Mutating an antibody against YmgB/AriR

The antibody Fv covers a patch of helices and loops on the biofilm development protein YmgB/AriR, where acidic side chains lie among exposed hydrophobic ones. All structures here are computed, and every verdict on binding comes from a prediction for the interface rather than a measurement.

Target: MSDGGDFFTELHPQVAEVLGIAVLQLLAERREPSREALLEVIQVLWQEGDADLPVELAIDVLSIK

Starting design: VH: EVQLVESGGGLVQPGGSLRLSCAASGFTFSSGPMHWVRQAPGKGLEWVAYIRVKDGRTYYADSVKGRFTISADTSKNTAYLQMNSLRAEDTAVYYCARVQLSSPSSYKIYWGQGTLVTVSS VL: DIQMTQSPSSLSASVGDRVTITCRASQSIYDYLAWYQQKPGKAPKLLIYSATSLQSGVPSRFSGSRSGTDFTLTISSLQPEDFATYYCQQIYSTPWTFGQGTKVEIK

Predicted starting complex, target first:
Amino acid sequence: MSDGGDFFTELHPQVAEVLGIAVLQLLAERREPSREALLEVIQVLWQEGDADLPVELAIDVLSIK
Amino acid sequence: EVQLVESGGGLVQPGGSLRLSCAASGFTFSSGPMHWVRQAPGKGLEWVAYIRVKDGRTYYADSVKGRFTISADTSKNTAYLQMNSLRAEDTAVYYCARVQLSSPSSYKIYWGQGTLVTVSS
Amino acid sequence: DIQMTQSPSSLSASVGDRVTITCRASQSIYDYLAWYQQKPGKAPKLLIYSATSLQSGVPSRFSGSRSGTDFTLTISSLQPEDFATYYCQQIYSTPWTFGQGTKVEIK
Repeated sequence: MSDGGDFFTELHPQVAEVLGIAVLQLLAERREPSREALLEVIQVLWQEGDADLPVELAIDVLSIK
Repeated sequence: EVQLVESGGGLVQPGGSLRLSCAASGFTFSSGPMHWVRQAPGKGLEWVAYIRVKDGRTYYADSVKGRFTISADTSKNTAYLQMNSLRAEDTAVYYCARVQLSSPSSYKIYWGQGTLVTVSS
Repeated sequence: DIQMTQSPSSLSASVGDRVTITCRASQSIYDYLAWYQQKPGKAPKLLIYSATSLQSGVPSRFSGSRSGTDFTLTISSLQPEDFATYYCQQIYSTPWTFGQGTKVEIK
């Protein structure tokens, strides 16, 4: 039943921030957002530095089929 | 039911090698990361290593960098810790751990029971 | 790295006492904090995750709270089985870091 608005409302704020950054990156690349595109972007954007839990939870959310 | 089961601990001489396994069940193994944490006898808990199973990205504590390698085999739902050039200070109970979503807005933390590694002459 | 400063390092208490243990994070970790109980010779047992959420099977006398970067574990009425060492842990970022522990002893 939930649409994209309910989806973001139900997430931890830090997880929602990660997903929002990923969407903005896709828009900058002129790409259509999809589960797969978001996963690719998140993995690239956070491939360096410390592993933050909100990033890992965002990957987990997007991995649910 | 989520389960993490460590194995592969034992007695090894300094300079030796040992491979630990963490068999996972009850969740989608590739969706989240795996961690190793250890506790030396009479001491506190020390984080050791992390792998993002999805893409293989890893991080290590400074104390084990260059000697330990974390890996994952998604076909076996198992994470590994390859420990080389072992030292007496590596003696500890080794736990695997995982943080997993339980809903879109909450998560849980799972730990295995631990496996003992003793490094001694 | 995020430092977790736990206090006190030990305390003495009687059965029935209210016990309070605190942890302070050196930077914001939001609510990504866990509390553990450990008895000698045993693995740590998770009590609280997400700063305030009680783990399944843990008695309701245990509770957690957060104020900014200050986190508190409370045992409302100490029982004989609660004499143990308690640890806090931040799970916000690697390296995961733990408080040094609080040993709760019988008075």

Numbering runs sequentially along each chain, without an antibody scheme. Each round mutates the incumbent, the best design so far, and is compared with it.

Round 1 makes heavy-chain Q100→L in CDR-H3, where the glutamine hydrogen-bonds to target D60. The mutation is predicted to be tolerated, with no gain, so the incumbent stays. Leucine finds no lasting contact, and heavy-chain L101 loses its backbone bond to D60. Both bonds appear dispensable.

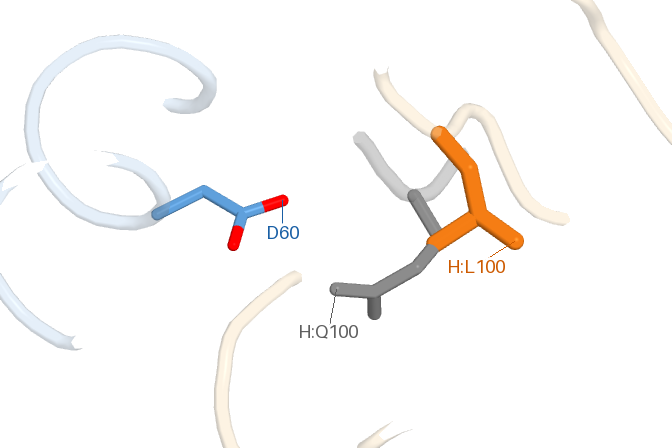
Heavy-chain Q100→L beside target D60, with the old side chain gray, the new one orange and target residues blue. Throughout, dashed lines are the polar contacts of just the one model drawn; the text follows the consensus of the predictions, so the two can differ.

Round 2 tries heavy-chain R52→L / light-chain S93→N. The arginine forms a salt bridge with target E56 and rests against I59; the serine hydrogen-bonds to target D52. Predicted affinity falls sharply, and the pair is dropped. The complex cannot be placed reliably. Losing the charge that answers E56 is a plausible cause, though the asparagine may contribute.

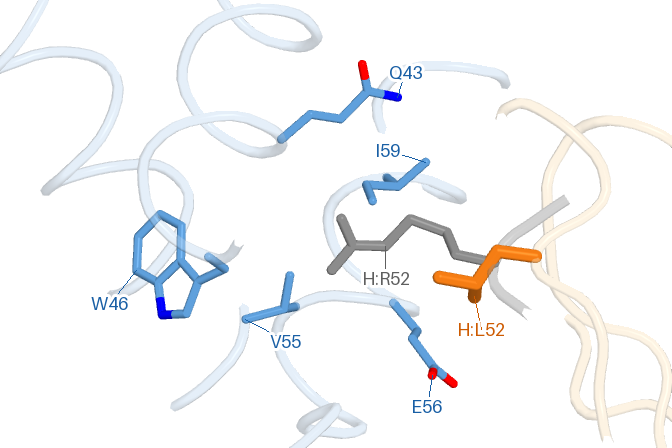
Heavy-chain R52→L with target Q43, W46, V55, E56 and I59.

Round 3 combines heavy-chain S31→T / light-chain Y32→F. The serine hydrogen-bonds to target D60, while the tyrosine bonds to target Q14 and lies against L53 and P54. The design is predicted to bind better and becomes the incumbent. Threonine meets target S63 instead, and heavy-chain Q100 also releases D60. Phenylalanine gives up the hydrogen bond but keeps the packing and adds target H12. Nonpolar contact may matter more than these bonds, though neither mutation can be credited alone.

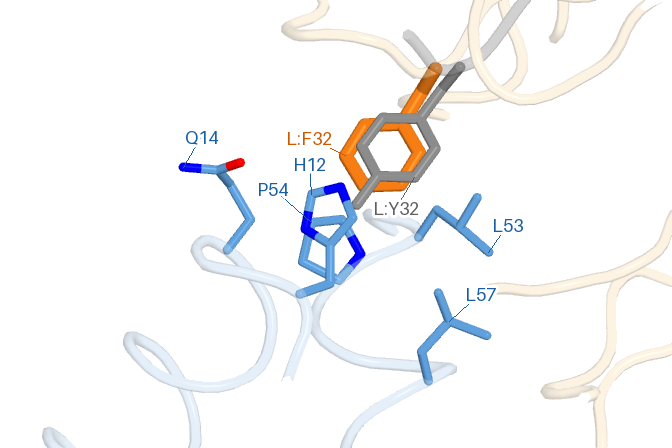
Light-chain Y32→F with target H12, Q14, L53, P54 and L57.

Round 4 tests heavy-chain L101→Y / light-chain F32→L. The leucine sits against target L57, D60 and V61, and the phenylalanine covers target H12, Q14, L53 and P54. By the model, this variant is less likely to bind, and it is set aside. Its position on the target is uncertain; tyrosine may be too bulky, or leucine too small to replace the ring.

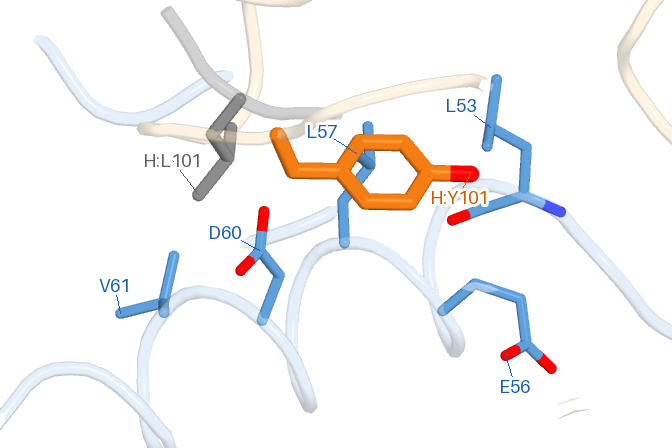
Heavy-chain L101→Y, laid onto the earlier design's pose, with target L53, E56, L57, D60 and V61.

Round 5 brings heavy-chain L101→V / light-chain D31→T, replacing the same leucine and an aspartate that hydrogen-bonds to target H12. Predicted affinity is lower, so neither is kept. Again no dependable arrangement emerges. Valine may fall short of leucine's reach, but the loss of the aspartate could also matter.

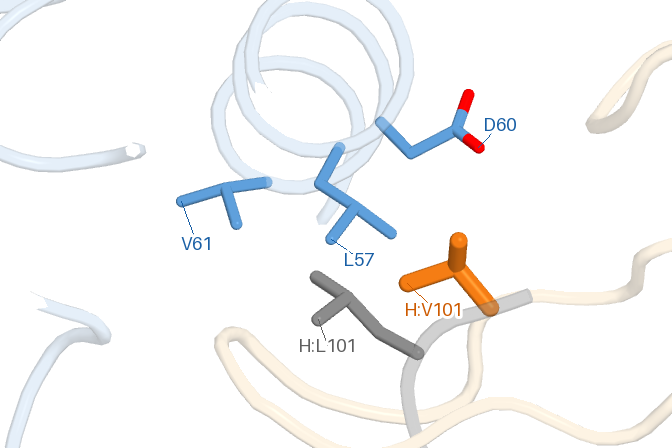
Heavy-chain L101→V with target L57, D60 and V61.

Round 6 makes heavy-chain Y59→L in CDR-H2, where the ring leans on target D50. Predicted affinity rises substantially, giving a new incumbent. Leucine touches both D50 and A51, and heavy-chain D55 gains a hydrogen bond to target Q43. The smaller side chain probably lets this target loop settle more snugly against the antibody.

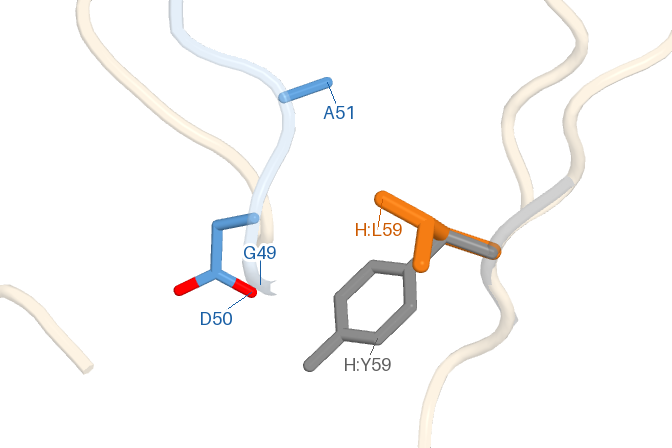
Heavy-chain Y59→L with target G49, D50 and A51.

Round 7 pairs heavy-chain P33→A / light-chain I91→M, whose original residues contact target E56 and L53, respectively. The pair is predicted to be advantageous and is carried forward. Alanine only grazes E56, methionine stays on L53, and the backbone of heavy-chain G32 now bonds to target D60. Removing proline may free CDR-H1 to make that bond, or flexible methionine may fit L53 better.

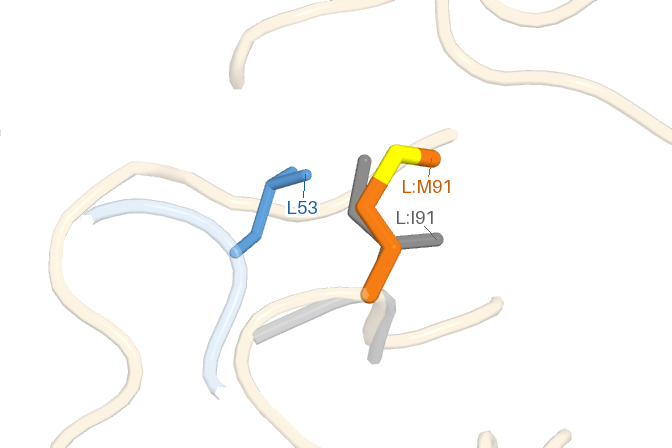
Light-chain I91→M with target L53.

Round 8 tries heavy-chain L59→I / light-chain F32→W, at the leucine on target D50 and A51 and the ring over target H12, Q14, L53 and P54. The variant is predicted to bind worse and is discarded. Isoleucine keeps the same partners, while tryptophan reaches target L57 and hydrogen-bonds to Q14. However, heavy-chain S105 loses target E10 backbone bonding and L11 packing, and heavy-chain Y107 leaves L53. The larger ring may displace CDR-H3, though isoleucine's part is unknown.

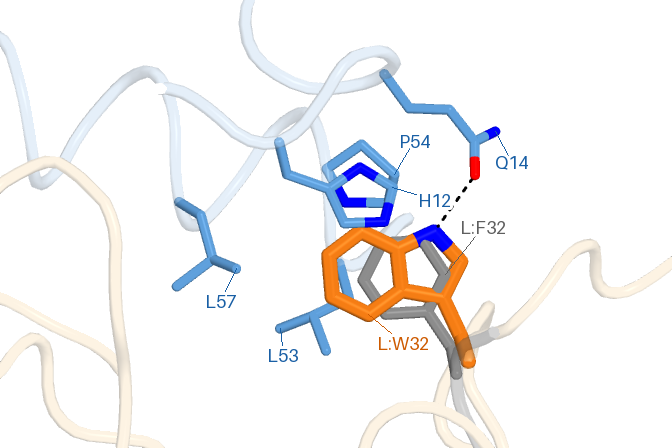
Light-chain F32→W with target H12, Q14, L53, P54 and L57.

Round 9 makes heavy-chain L101→D alone, at the leucine contacting target L57, D60 and V61. The change is predicted to be damaging and is not retained. Aspartate merely brushes V61. It removes hydrophobic surface and brings negative charge near D60, which suggests, alongside the tyrosine and valine variants, that this site wants leucine's size and nonpolar character.

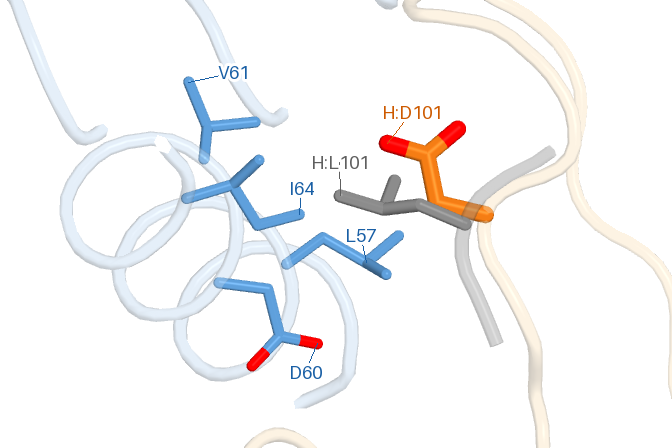
Heavy-chain L101→D with target L57, D60, V61 and I64.

Round 10 combines heavy-chain R57→L / light-chain Y92→H. The arginine bonds to the backbone of target G49; the tyrosine rests on target P54 and pairs its backbone with L53. Predicted affinity falls, and the incumbent stands. Histidine preserves both interactions, but leucine makes no lasting contact, and heavy-chain R52 slips off target I59. A weakened CDR-H2 grip is a possible explanation, despite new CDR-H3 contacts with target H12.

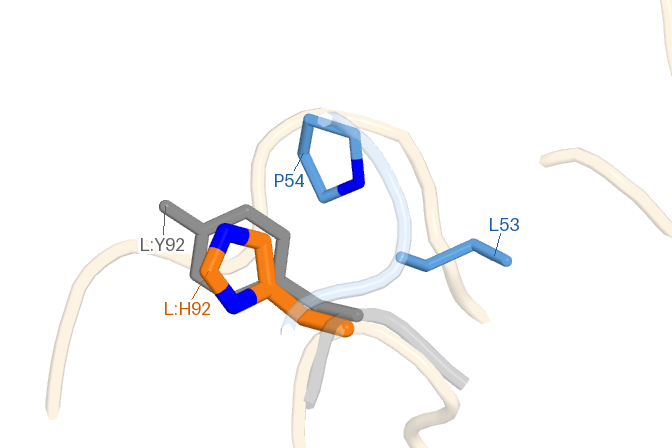
Light-chain Y92→H with target L53 and P54.

Round 11 tests heavy-chain Q100→E / P104→T. The glutamine now has no stable partner, and the proline only skims target E10, L11, H12 and V61. Predicted affinity is essentially unchanged, so the pair is not adopted. Glutamate stays unengaged, while threonine bonds to the E10 backbone. Both positions seem peripheral.

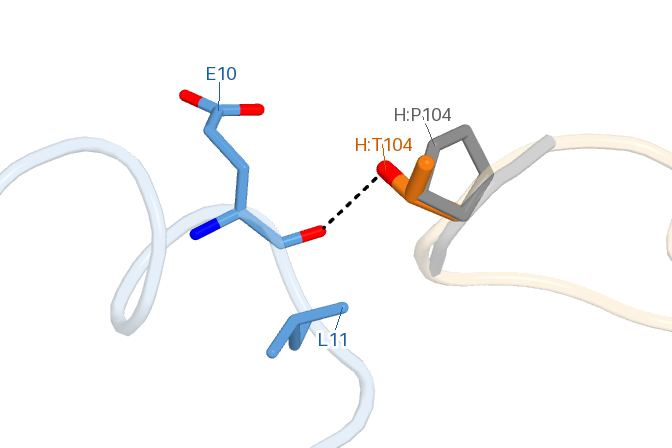
Heavy-chain P104→T with target E10 and L11.

Round 12 makes light-chain M91→F in CDR-L3, against target L53. By the model, it is about as likely to bind, and methionine stays. Phenylalanine also contacts L53. Heavy-chain K54 gains target L39, while heavy-chain Y107 loses L53 and S105 loses its backbone bond to target E10, changes that may offset one another.

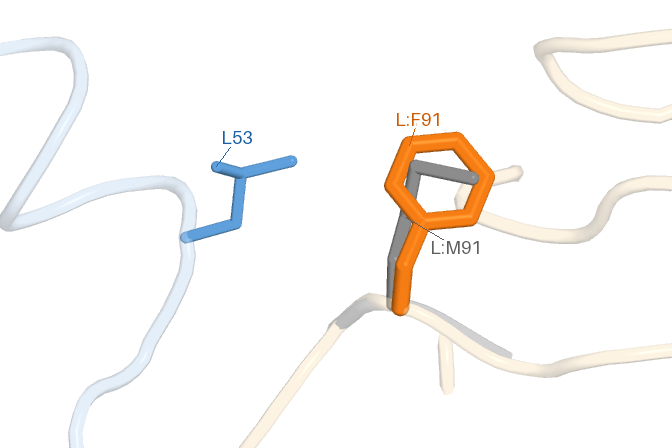
Light-chain M91→F with target L53.

Round 13 tries heavy-chain G32→S / light-chain T94→K. Glycine's backbone bonds to target D60, and threonine hydrogen-bonds to the backbone of target A51, including through its own backbone. Predicted affinity is far lower, and both are rejected. Serine loses D60. Lysine keeps some bonding to A51 and forms a salt bridge with target E56, but heavy-chain R52 loses its own bridge there. Lysine may compete for an already satisfied charge, and serine may distort CDR-H1.

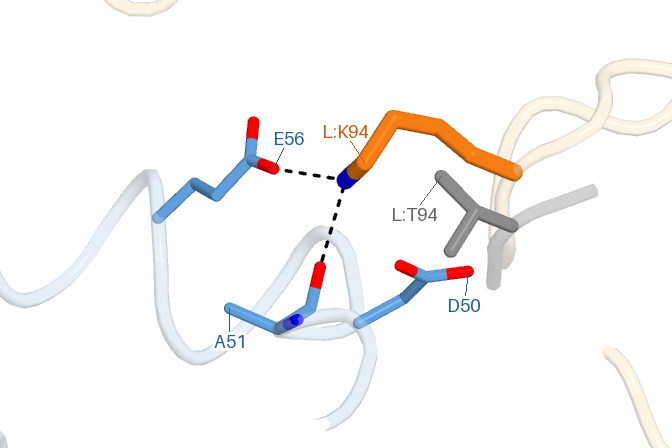
Light-chain T94→K with target D50, A51 and E56.

Round 14 brings heavy-chain Y107→F / light-chain P95→W. The tyrosine lies on target L53 and L57, and the proline lightly touches target D50. The design is much less likely to bind, by the model, and goes no further. Phenylalanine keeps both leucines, but tryptophan finds no partner, and heavy-chain L59 loses target D50 and A51. Bulk in place of proline may disturb that neighbouring contact.

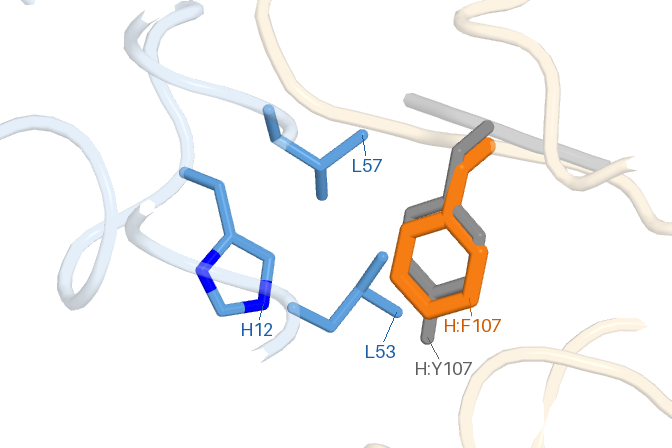
Heavy-chain Y107→F with target H12, L53 and L57.

Round 15 tests heavy-chain G32→K / light-chain T94→L, revisiting the residues bonded to target D60 and A51. The pair is predicted to be severely damaging, leaving the incumbent in place. Lysine forms a salt bridge with D60 and leucine touches A51, but the original hydrogen bonds vanish. Heavy-chain L59 and light-chain S93 also lose their hold on the target's D50–D52 loop. As in round 13, larger residues seem to disrupt close backbone fitting, though the two positions cannot be separated.

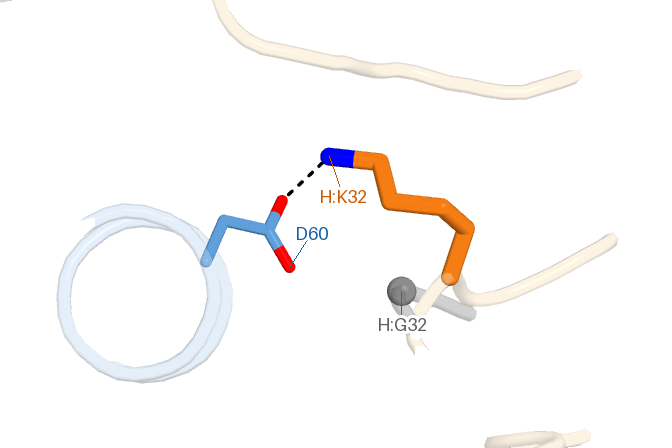
Heavy-chain G32→K with target D60.

Round 16 combines heavy-chain A33→E / Y50→H. Alanine grazes target E56, while tyrosine hydrogen-bonds to it and packs against it and A51. The variant is predicted to bind far worse and is dropped. Glutamate presses a like charge against E56, and histidine loses stable contact. Repulsion and the missing tyrosine bond could each contribute.

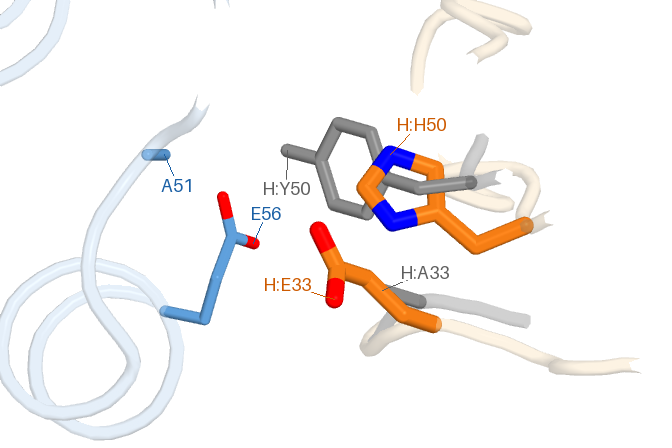
Heavy-chain A33→E / Y50→H with target A51 and E56.

Round 17 makes heavy-chain Y107→F alone, at the ring on target L53 and L57. Predicted affinity holds level, and the incumbent is retained. Phenylalanine keeps both contacts, so the hydroxyl appears unnecessary. This points to light-chain P95→W as the likely source of the loss in round 14.

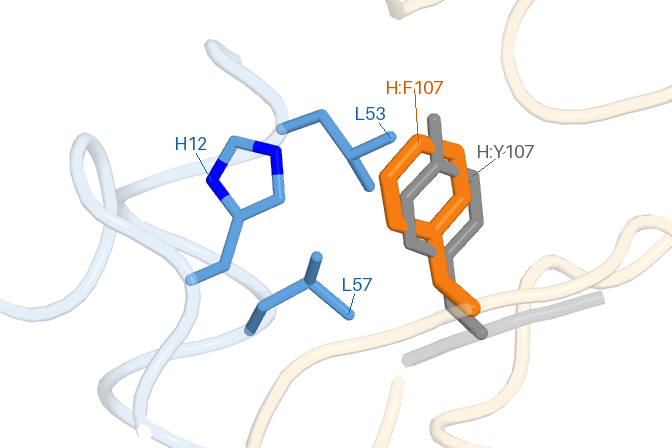
Heavy-chain Y107→F with target H12, L53 and L57.

The best design is the round 7 incumbent, carrying heavy-chain S31→T / P33→A / Y59→L and light-chain Y32→F / I91→M. Its interface is confidently modelled, and its predicted affinity is far higher than the start's.

Final design: VH: EVQLVESGGGLVQPGGSLRLSCAASGFTFSTGAMHWVRQAPGKGLEWVAYIRVKDGRTLYADSVKGRFTISADTSKNTAYLQMNSLRAEDTAVYYCARVQLSSPSSYKIYWGQGTLVTVSS VL: DIQMTQSPSSLSASVGDRVTITCRASQSIYDFLAWYQQKPGKAPKLLIYSATSLQSGVPSRFSGSRSGTDFTLTISSLQPEDFATYYCQQMYSTPWTFGQGTKVEIK

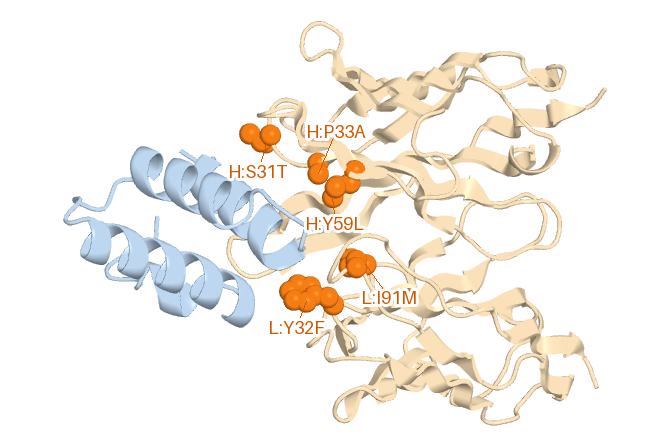
The final complex, with the target pale blue, the binder pale orange and side chains that differ from the start as orange spheres.

The predictions favor well-fitted hydrophobic cover over target L53, P54, L57 and V61: leucine at heavy-chain 101, an aromatic ring at heavy-chain 107, phenylalanine at light-chain 32, and methionine or phenylalanine at light-chain 91. Along the target's G49–L53 stretch, they favor leucine over tyrosine at heavy-chain 59, with hydrogen bonds from heavy-chain R57 and light-chain 92–94. Target E56 appears best met by heavy-chain R52 and Y50, and target D60 by the backbone of heavy-chain G32, although these preferences rest on paired mutations.

The predictions argue against acidic residues at heavy-chain 33 or 101, bulk at light-chain 95, and enlarging heavy-chain G32 and light-chain T94 together. Even on this acidic surface, a new salt bridge is not predicted to make up for a disrupted fit.